Q: What is the target, and where does the binder sit?

A: It is a bacterial EthD family reductase. A 70-residue helical minibinder is modelled against a mostly helical patch bordered by strand residues. All structures and binding effects here are computed, not measured.

Q: The target sequence is: MFKAFVFLKRKDGMSVEEFRSYYETTHALLGKRMLPNLKKYVRHYLNPVGDDGVDDMPYDVITELWFDDRADFDVGMAHISDPDNARIIGEDEENLFDRSAIRFVTVEDAETELDKGYTSQI

The starting binder is: MREILDSIHRRLKAVAPSGDADETLALLREVERTLPGVPGSDPEAYSALTYSRIYLTDLYREAKRRERAQ

Modelled complex:
Amino acid sequence: MFKAFVFLKRKDGMSVEEFRSYYETTHALLGKRMLPNLKKYVRHYLNPVGDDGVDDMPYDVITELWFDDRADFDVGMAHISDPDNARIIGEDEENLFDRSAIRFVTVEDAETELDKGYTSQI
Amino acid sequence: MREILDSIHRRLKAVAPSGDADETLALLREVERTLPGVPGSDPEAYSALTYSRIYLTDLYREAKRRERAQ
Repeated sequence: MFKAFVFLKRKDGMSVEEFRSYYETTHALLGKRMLPNLKKYVRHYLNPVGDDGVDDMPYDVITELWFDDRADFDVGMAHISDPDNARIIGEDEENLFDRSAIRFVTVEDAETELDKGYTSQI
Repeated sequence: MREILDSIHRRLKAVAPSGDADETLALLREVERTLPGVPGSDPEAYSALTYSRIYLTDLYREAKRRERAQ
């Protein structure tokens, strides 16, 4: 499985509610059409945890993308890099994101094995 | 600008299957040189060049990894 993540901030003047609505009803459908071979497509809308002065979030959402392998990711990247497709995507991004804040990454997983069951300790 | 974007995309599609690190880096450098000159009102050029930069960076890293494995 090949994973990519996109870190995104809503554009200035857009409420969180407007941002989530537009992303789910418009941009997510566009992303689904523009990334062939996509196996998972999840928007993780961020909710700060704790009260230790985390008042500003640099991002509103982390979007998770899965492909079967690198070859499928490469097909998706070549497709969105096409100038006609990039224009369509970029015009929609202008409606939704602070485009200077967009960060796109691939990941290498490192996993800790966890206990197989949970027991109450009360 | 469109002619530049079309040329870059055509070369990107050619270099990706080749795995040639030198050709990939040369194209990546051209994209990096072109990006600062893109006007803020040109979302097509910004998007196409940004996606190409990200992808070519990853392709270059892969090509170098393969060279070391030889």

In binder helix 3, Tyr46 rests on target Arg99, while Tyr55 contacts target Asp74, Met77 and Ala78 and hydrogen-bonds to the Asp74 backbone. Is the target predicted to be bound less tightly after Y46Q+Y55R?

A: Yes, far less tightly, so the starting design stays. The mutant cannot be placed reliably on the target. Losing two aromatic rings may remove important packing, but neither substitution can be blamed alone.

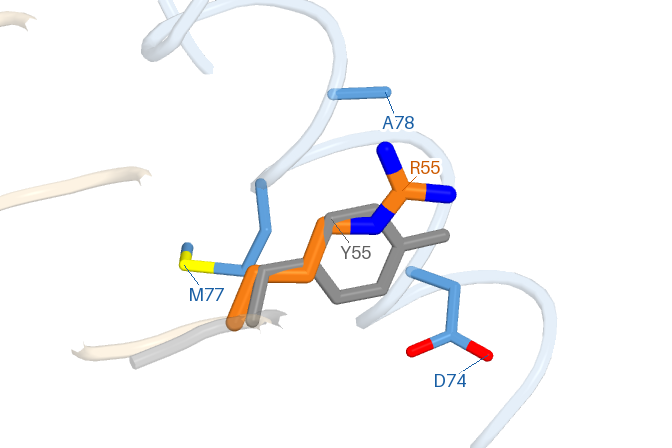
Y55R is shown near target Asp74, Met77 and Ala78, with the old side chain gray, the new one orange and target residues blue. These views use one predicted model apiece and draw its polar contacts as dashes; the text counts only contacts that most of the models share.

Q: Ala16 in binder helix 1 has no stable contact; Tyr51 in helix 3 touches target Ala86 and Ile89 and hydrogen-bonds to Glu93. Which way does predicted binding move with A16I+Y51F?

A: Sharply upward, and both are carried forward. Ile16 reaches target Asp74, and Phe51 lies against target Met77, Ile80 and Ser81. Binder His9 gains hydrogen bonds, while binder Tyr46, Ser47 and Ile54 lose packing. Added nonpolar surface may help, though the credit cannot be divided.

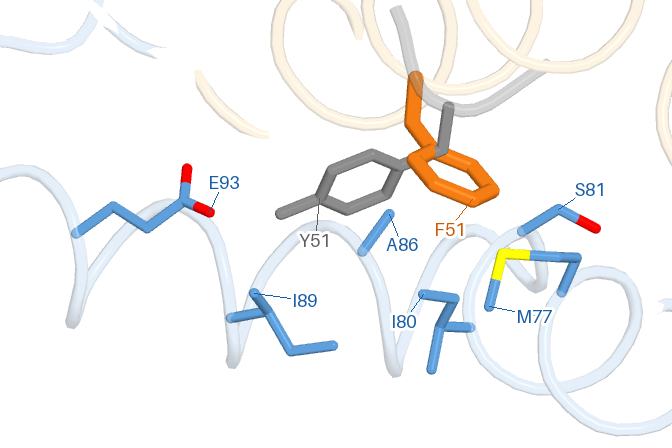
Y51F is shown among target Met77, Ile80, Ser81, Ala86, Ile89 and Glu93.

Q: Binder Tyr55 now hydrogen-bonds to target Asp74 and touches Met77. Does Y55H improve modelled binding?

A: Yes, binding is predicted to rise, and His55 is kept. It preserves those contacts and adds target Ala78, while binder Glu44 and Tyr46 gain packing. The smaller ring may settle more easily while still bonding to the aspartate.

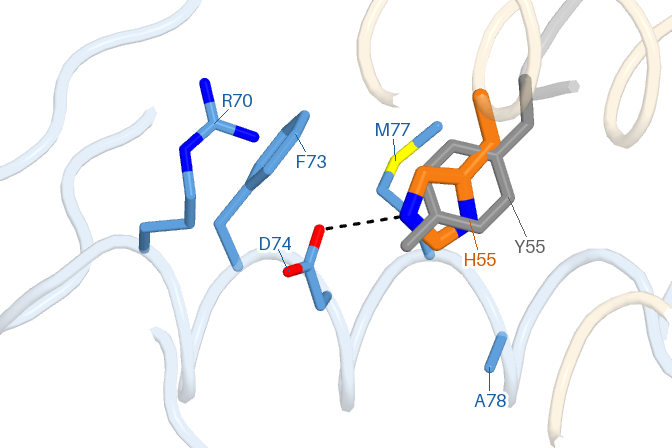
Y55H is shown beside target Asp74, Met77 and Ala78.

Q: Lys13 in binder helix 1 grazes target Ala78, and Thr57 in helix 3 has no lasting contact. Might K13L+T57S weaken predicted binding?

A: It comes out equivalent, so neither is kept. Leu13 also only grazes the alanine, and Ser57 finds no partner, suggesting that both positions are peripheral.

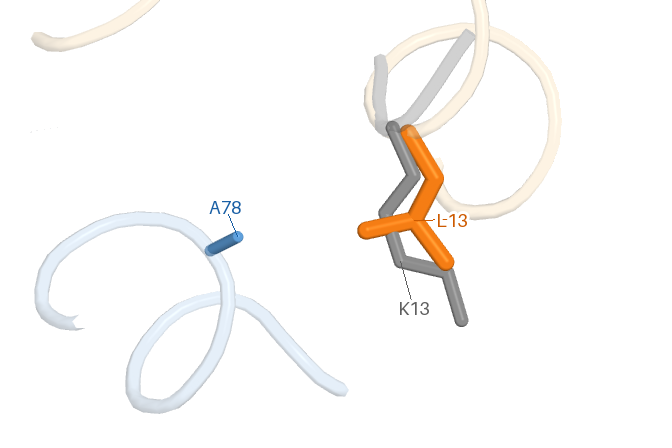
K13L is shown near target Ala78.

Q: Gly40, in a binder loop, makes no consistent contact. How does G40Q compare with the best design so far in predicted affinity?

A: It matches closely, and glycine stays. Gln40 merely brushes target Glu94, probably too lightly to matter.

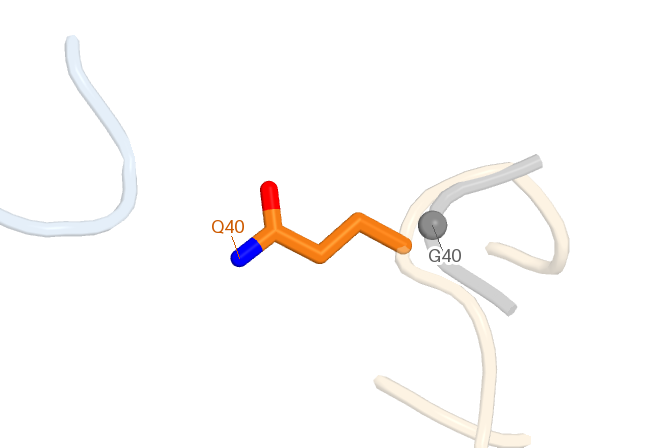
G40Q is shown with no target residue close enough to draw.

Q: Arg2 in binder helix 1 touches target Pro83 and forms a salt bridge with Asp84. Binder Phe51 now contacts target Ile80, Ser81, Ala86, Ile89 and Glu93. Is looser binding expected after R2E+F51H?

A: Yes, looser in the prediction, so both are dropped. Glu2 loses the arginine's contacts. His51 retains much of the packing and hydrogen-bonds to target Glu93 and the Ile80 backbone. Burying a polar ring may be costly, as may reversing a charge near target Asp84; this pair cannot separate them.

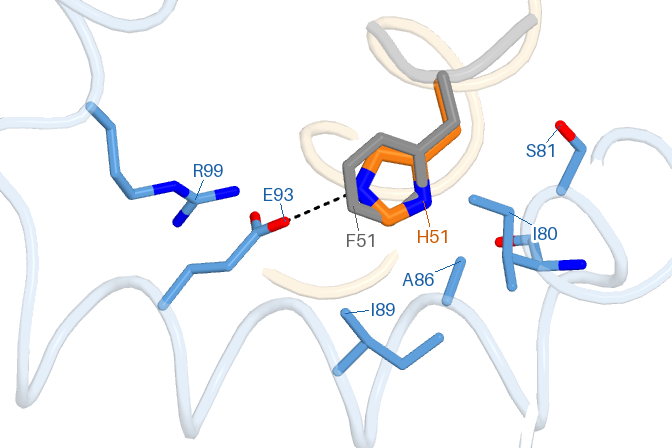
F51H is shown among target Ile80, Ser81, Ala86, Ile89 and Glu93.

Q: Asp6 in binder helix 1 skims target Pro83. In which direction, if any, does D6N shift computed binding?

A: In neither, so aspartate remains. Asn6 skims the same proline, and the charge here seems unimportant.

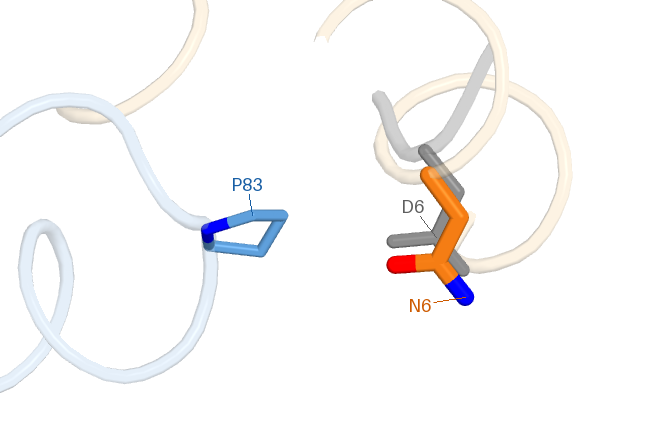
D6N is shown near target Pro83.

Q: Ala48 in binder helix 3 lightly touches target Ser81, Pro83 and Ala86. Is A48V predicted to bind better?

A: No, about the same, and alanine stays. Val48 packs against target Pro83, but binder Leu5 loses its contact there, so the effects may cancel.

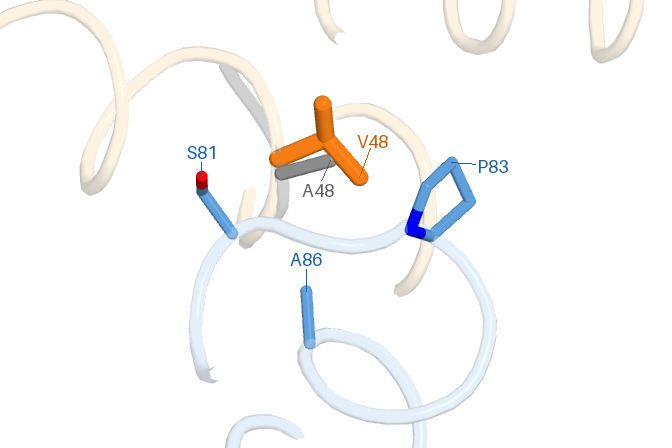
A48V is shown beside target Ser81, Pro83 and Ala86.

Q: Pro43 in binder helix 3 leans on target Glu91. Would P43T make a weaker binder in the model?

A: A stronger one, in fact, by prediction, and Thr43 is carried forward. It contacts target Gly90, Glu91 and Glu94 and hydrogen-bonds to Glu94. A branched side chain may fit better over the small glycine, or replacing proline may relax the binder's backbone.

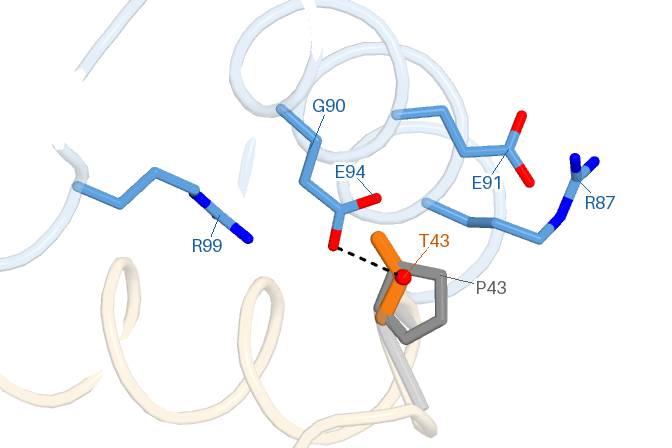
P43T is shown near target Gly90, Glu91 and Glu94.

Q: Ser47 in binder helix 3 touches target Ala86 and hydrogen-bonds to Arg99. How does the expected affinity of S47T compare with the best design so far?

A: They are closely matched, so serine stays. Thr47 keeps both contacts and adds target Gly90, while binder Phe51 loses target Glu93, perhaps an even trade.

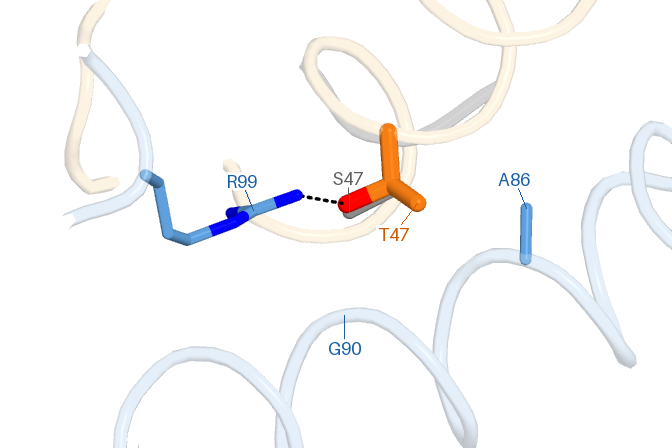
S47T is shown beside target Ala86, Gly90 and Arg99.

Q: Binder Arg2 engages target Pro83 and Asp84, and Ile54 in binder helix 3 meets Phe104 on a target strand. Will R2K+I54M loosen modelled binding?

A: No, it is predicted to be equally tight, and neither is adopted. Lys2 keeps the salt bridge, Met54 still meets the phenylalanine, and binder Ala48 picks up target Pro83. Both substitutions appear to conserve the relevant chemistry.

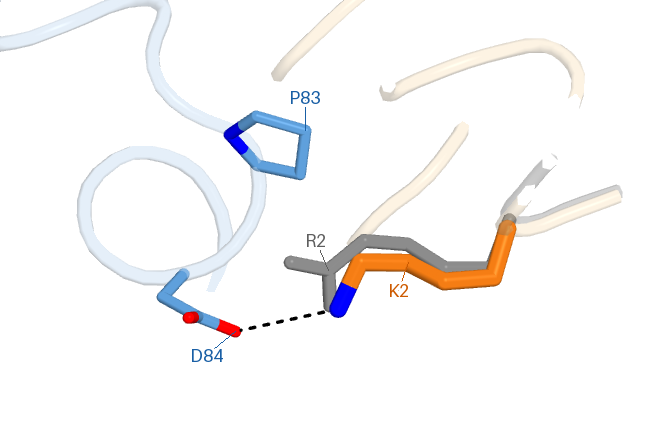
R2K is shown near target Pro83 and Asp84.

Q: Binder His55 hydrogen-bonds to target Asp74 and rests against it and Met77. Which direction does predicted binding take with H55R?

A: Downward, so histidine stays. Arg55 lies along target Phe73, Met77 and Phe104 without pairing with Asp74, and binder Ile54 loses target Phe104. The long side chain probably overshoots the aspartate and crowds its neighbor, so an opposite charge alone is not enough.

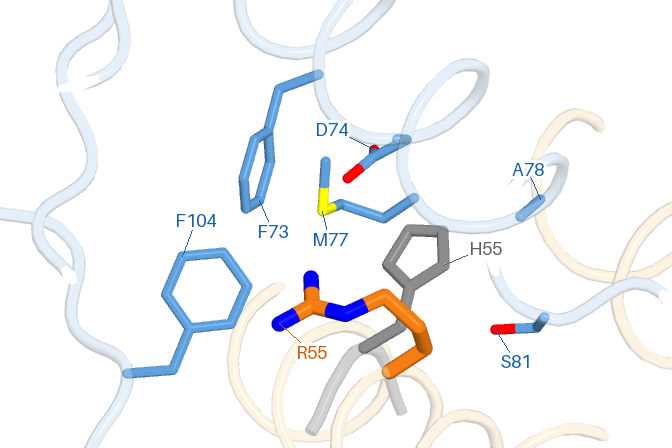
H55R is shown among target Phe73, Asp74, Met77 and Phe104.

Q: Pro36 in binder helix 2 has no regular target partner. Does P36K raise computed affinity?

A: No, it stays about level, and proline remains. Lys36 has no partner either. Target Arg99 switches its hydrogen bond from binder Ser47 to the backbone of binder Gly40, apparently at little cost.

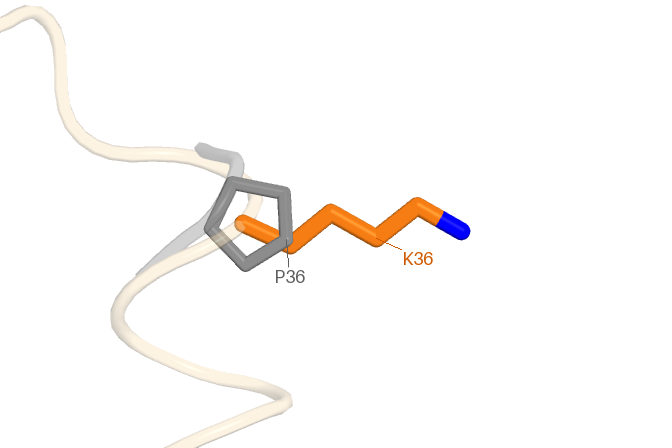
P36K is shown with no target residue within drawing range.

Q: Given binder Arg2's contact with target Pro83 and salt bridge to Asp84, might R2L weaken predicted binding?

A: Not weaker, just equivalent in the model; arginine is retained. Leu2 only brushes the proline and cannot form the bridge, which suggests that this charge pair contributes little.

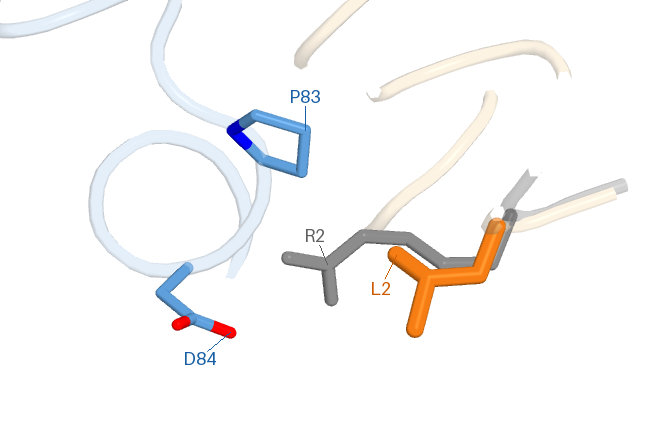
R2L is shown near target Pro83 and Asp84.

Q: Glu44 in binder helix 3 contacts target Pro83 and Arg87, close to the like-charged Asp84. Where does E44W stand against the best design so far in predicted affinity?

A: It falls short, so glutamate stays. Trp44 keeps the packing and hydrogen-bonds to the target Pro83 backbone, but binder Arg2 loses that proline and binder Thr43 loses its bond to target Glu94. The bulky ring may disturb the fit, or the negative charge may have suited target Arg87.

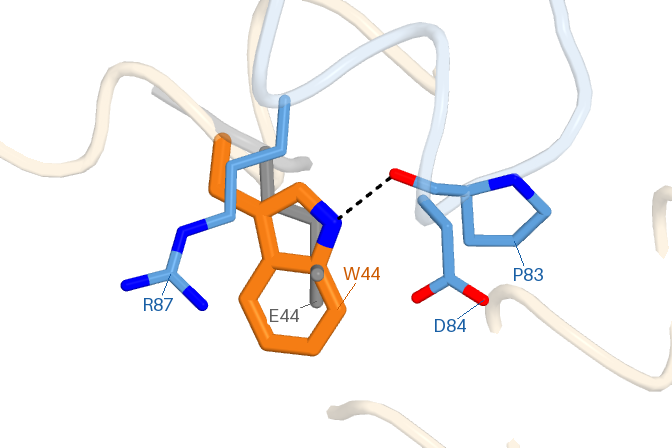
E44W is shown beside target Pro83, Asp84 and Arg87.

Q: Binder Asp6 only just reaches target Pro83. Is the target expected to be held less tightly after D6E?

A: No, equally tightly by prediction, and aspartate stays. The longer Glu6 makes the same glancing contact, so extra reach seems to offer nothing.

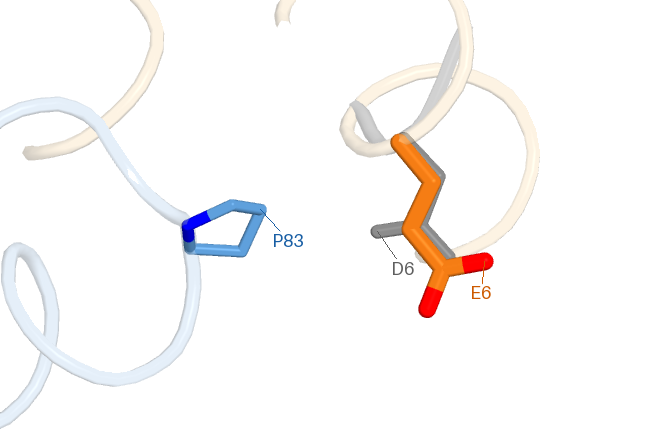
D6E is shown near target Pro83.

Q: Binder Arg2 contacts target Pro83 and Asp84, while Glu62 in binder helix 3 packs and forms a salt bridge with target Arg70. Which way does modelled binding go with R2A+E62Q?

A: There is no clear shift, and neither is kept. Ala2 loses contact, while Gln62 still lies against the target arginine. Both salt bridges vanish, so they look dispensable, perhaps because water competes for such charges.

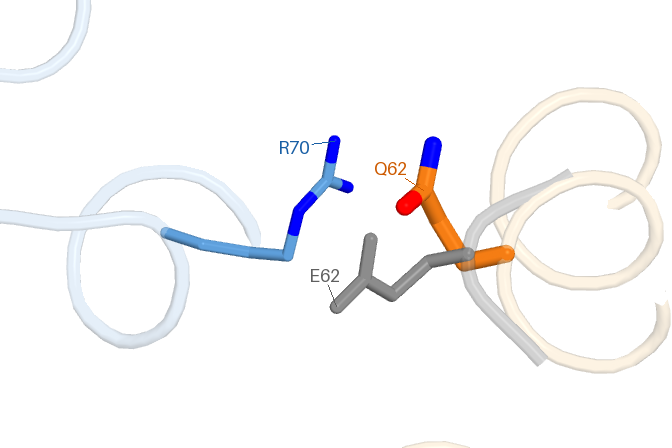
E62Q is shown beside target Arg70.

Q: Binder Tyr46 rests on target Arg99. Does Y46W give better predicted binding?

A: No, much the same, so tyrosine remains. Trp46 rests on the same arginine, and either ring probably supplies enough flat surface.

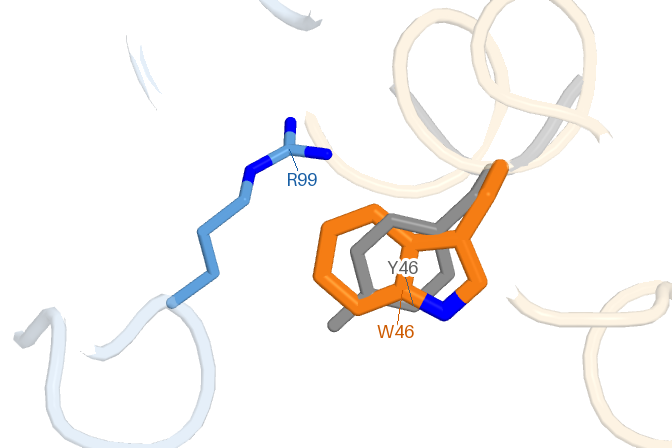
Y46W is shown beside target Arg99.

Q: Binder Thr43 contacts target Gly90, Glu91 and Glu94, with a hydrogen bond to Glu94. Might T43V be a weaker binder in the prediction?

A: It is predicted to be equivalent, and threonine stays. Val43 keeps target Gly90 and Glu91 without the hydrogen bond. Threonine's advantage therefore probably comes from the branched shape it shares with valine, or from replacing proline.

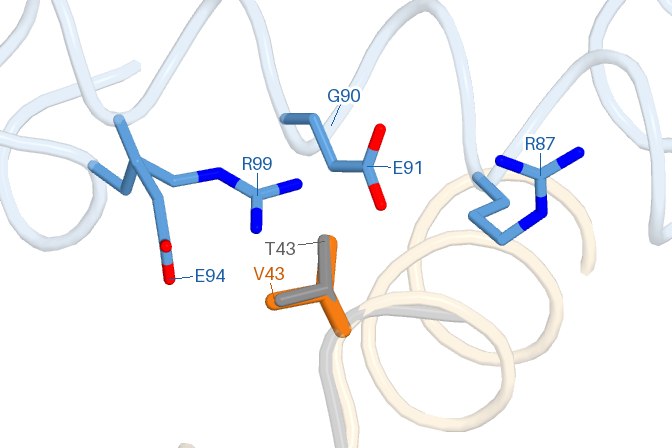
T43V is shown near target Gly90, Glu91 and Glu94.

Q: Which design is best overall?

A: The one carrying A16I+P43T+Y51F+Y55H, which has a confidently modelled interface and is predicted to bind far better than the start.

Its sequence is: MREILDSIHRRLKAVIPSGDADETLALLREVERTLPGVPGSDTEAYSALTFSRIHLTDLYREAKRRERAQ

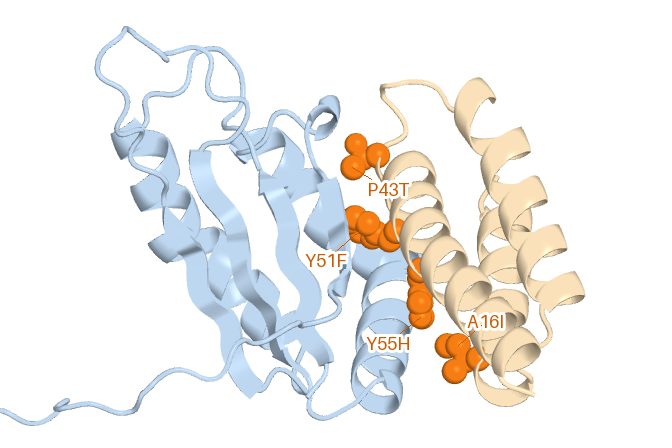
The whole complex is shown with the target pale blue, the binder pale orange and the side chains of A16I+P43T+Y51F+Y55H as orange spheres.

Q: What does this target want from a binder?

A: The predictions favor close-fitting side chains along binder helix 3: histidine at 55 against target Asp74 and Met77, and a small branched residue, threonine or valine, at 43 over target Gly90 and Glu91. They also favor phenylalanine at 51, among target Ile80, Ala86 and Ile89, together with isoleucine at 16 in helix 1, although that gain is seen only for the pair.

Binder position 46 accepts tyrosine or tryptophan, 47 serine or threonine, and 54 apparently isoleucine or methionine. Binder His9 hydrogen-bonds to target Ala78 and Ser81, and binder Asp58 pairs with target Arg70, but their importance is untested. The salt bridges from binder positions 2 and 62 seem to matter little, as do substitutions at the fringe.

The predictions argue against arginine at 55, tryptophan at 44, and glutamate at 2 combined with histidine at 51. On this surface they appear to reward fit more than added charge, bulk or hydrogen bonds.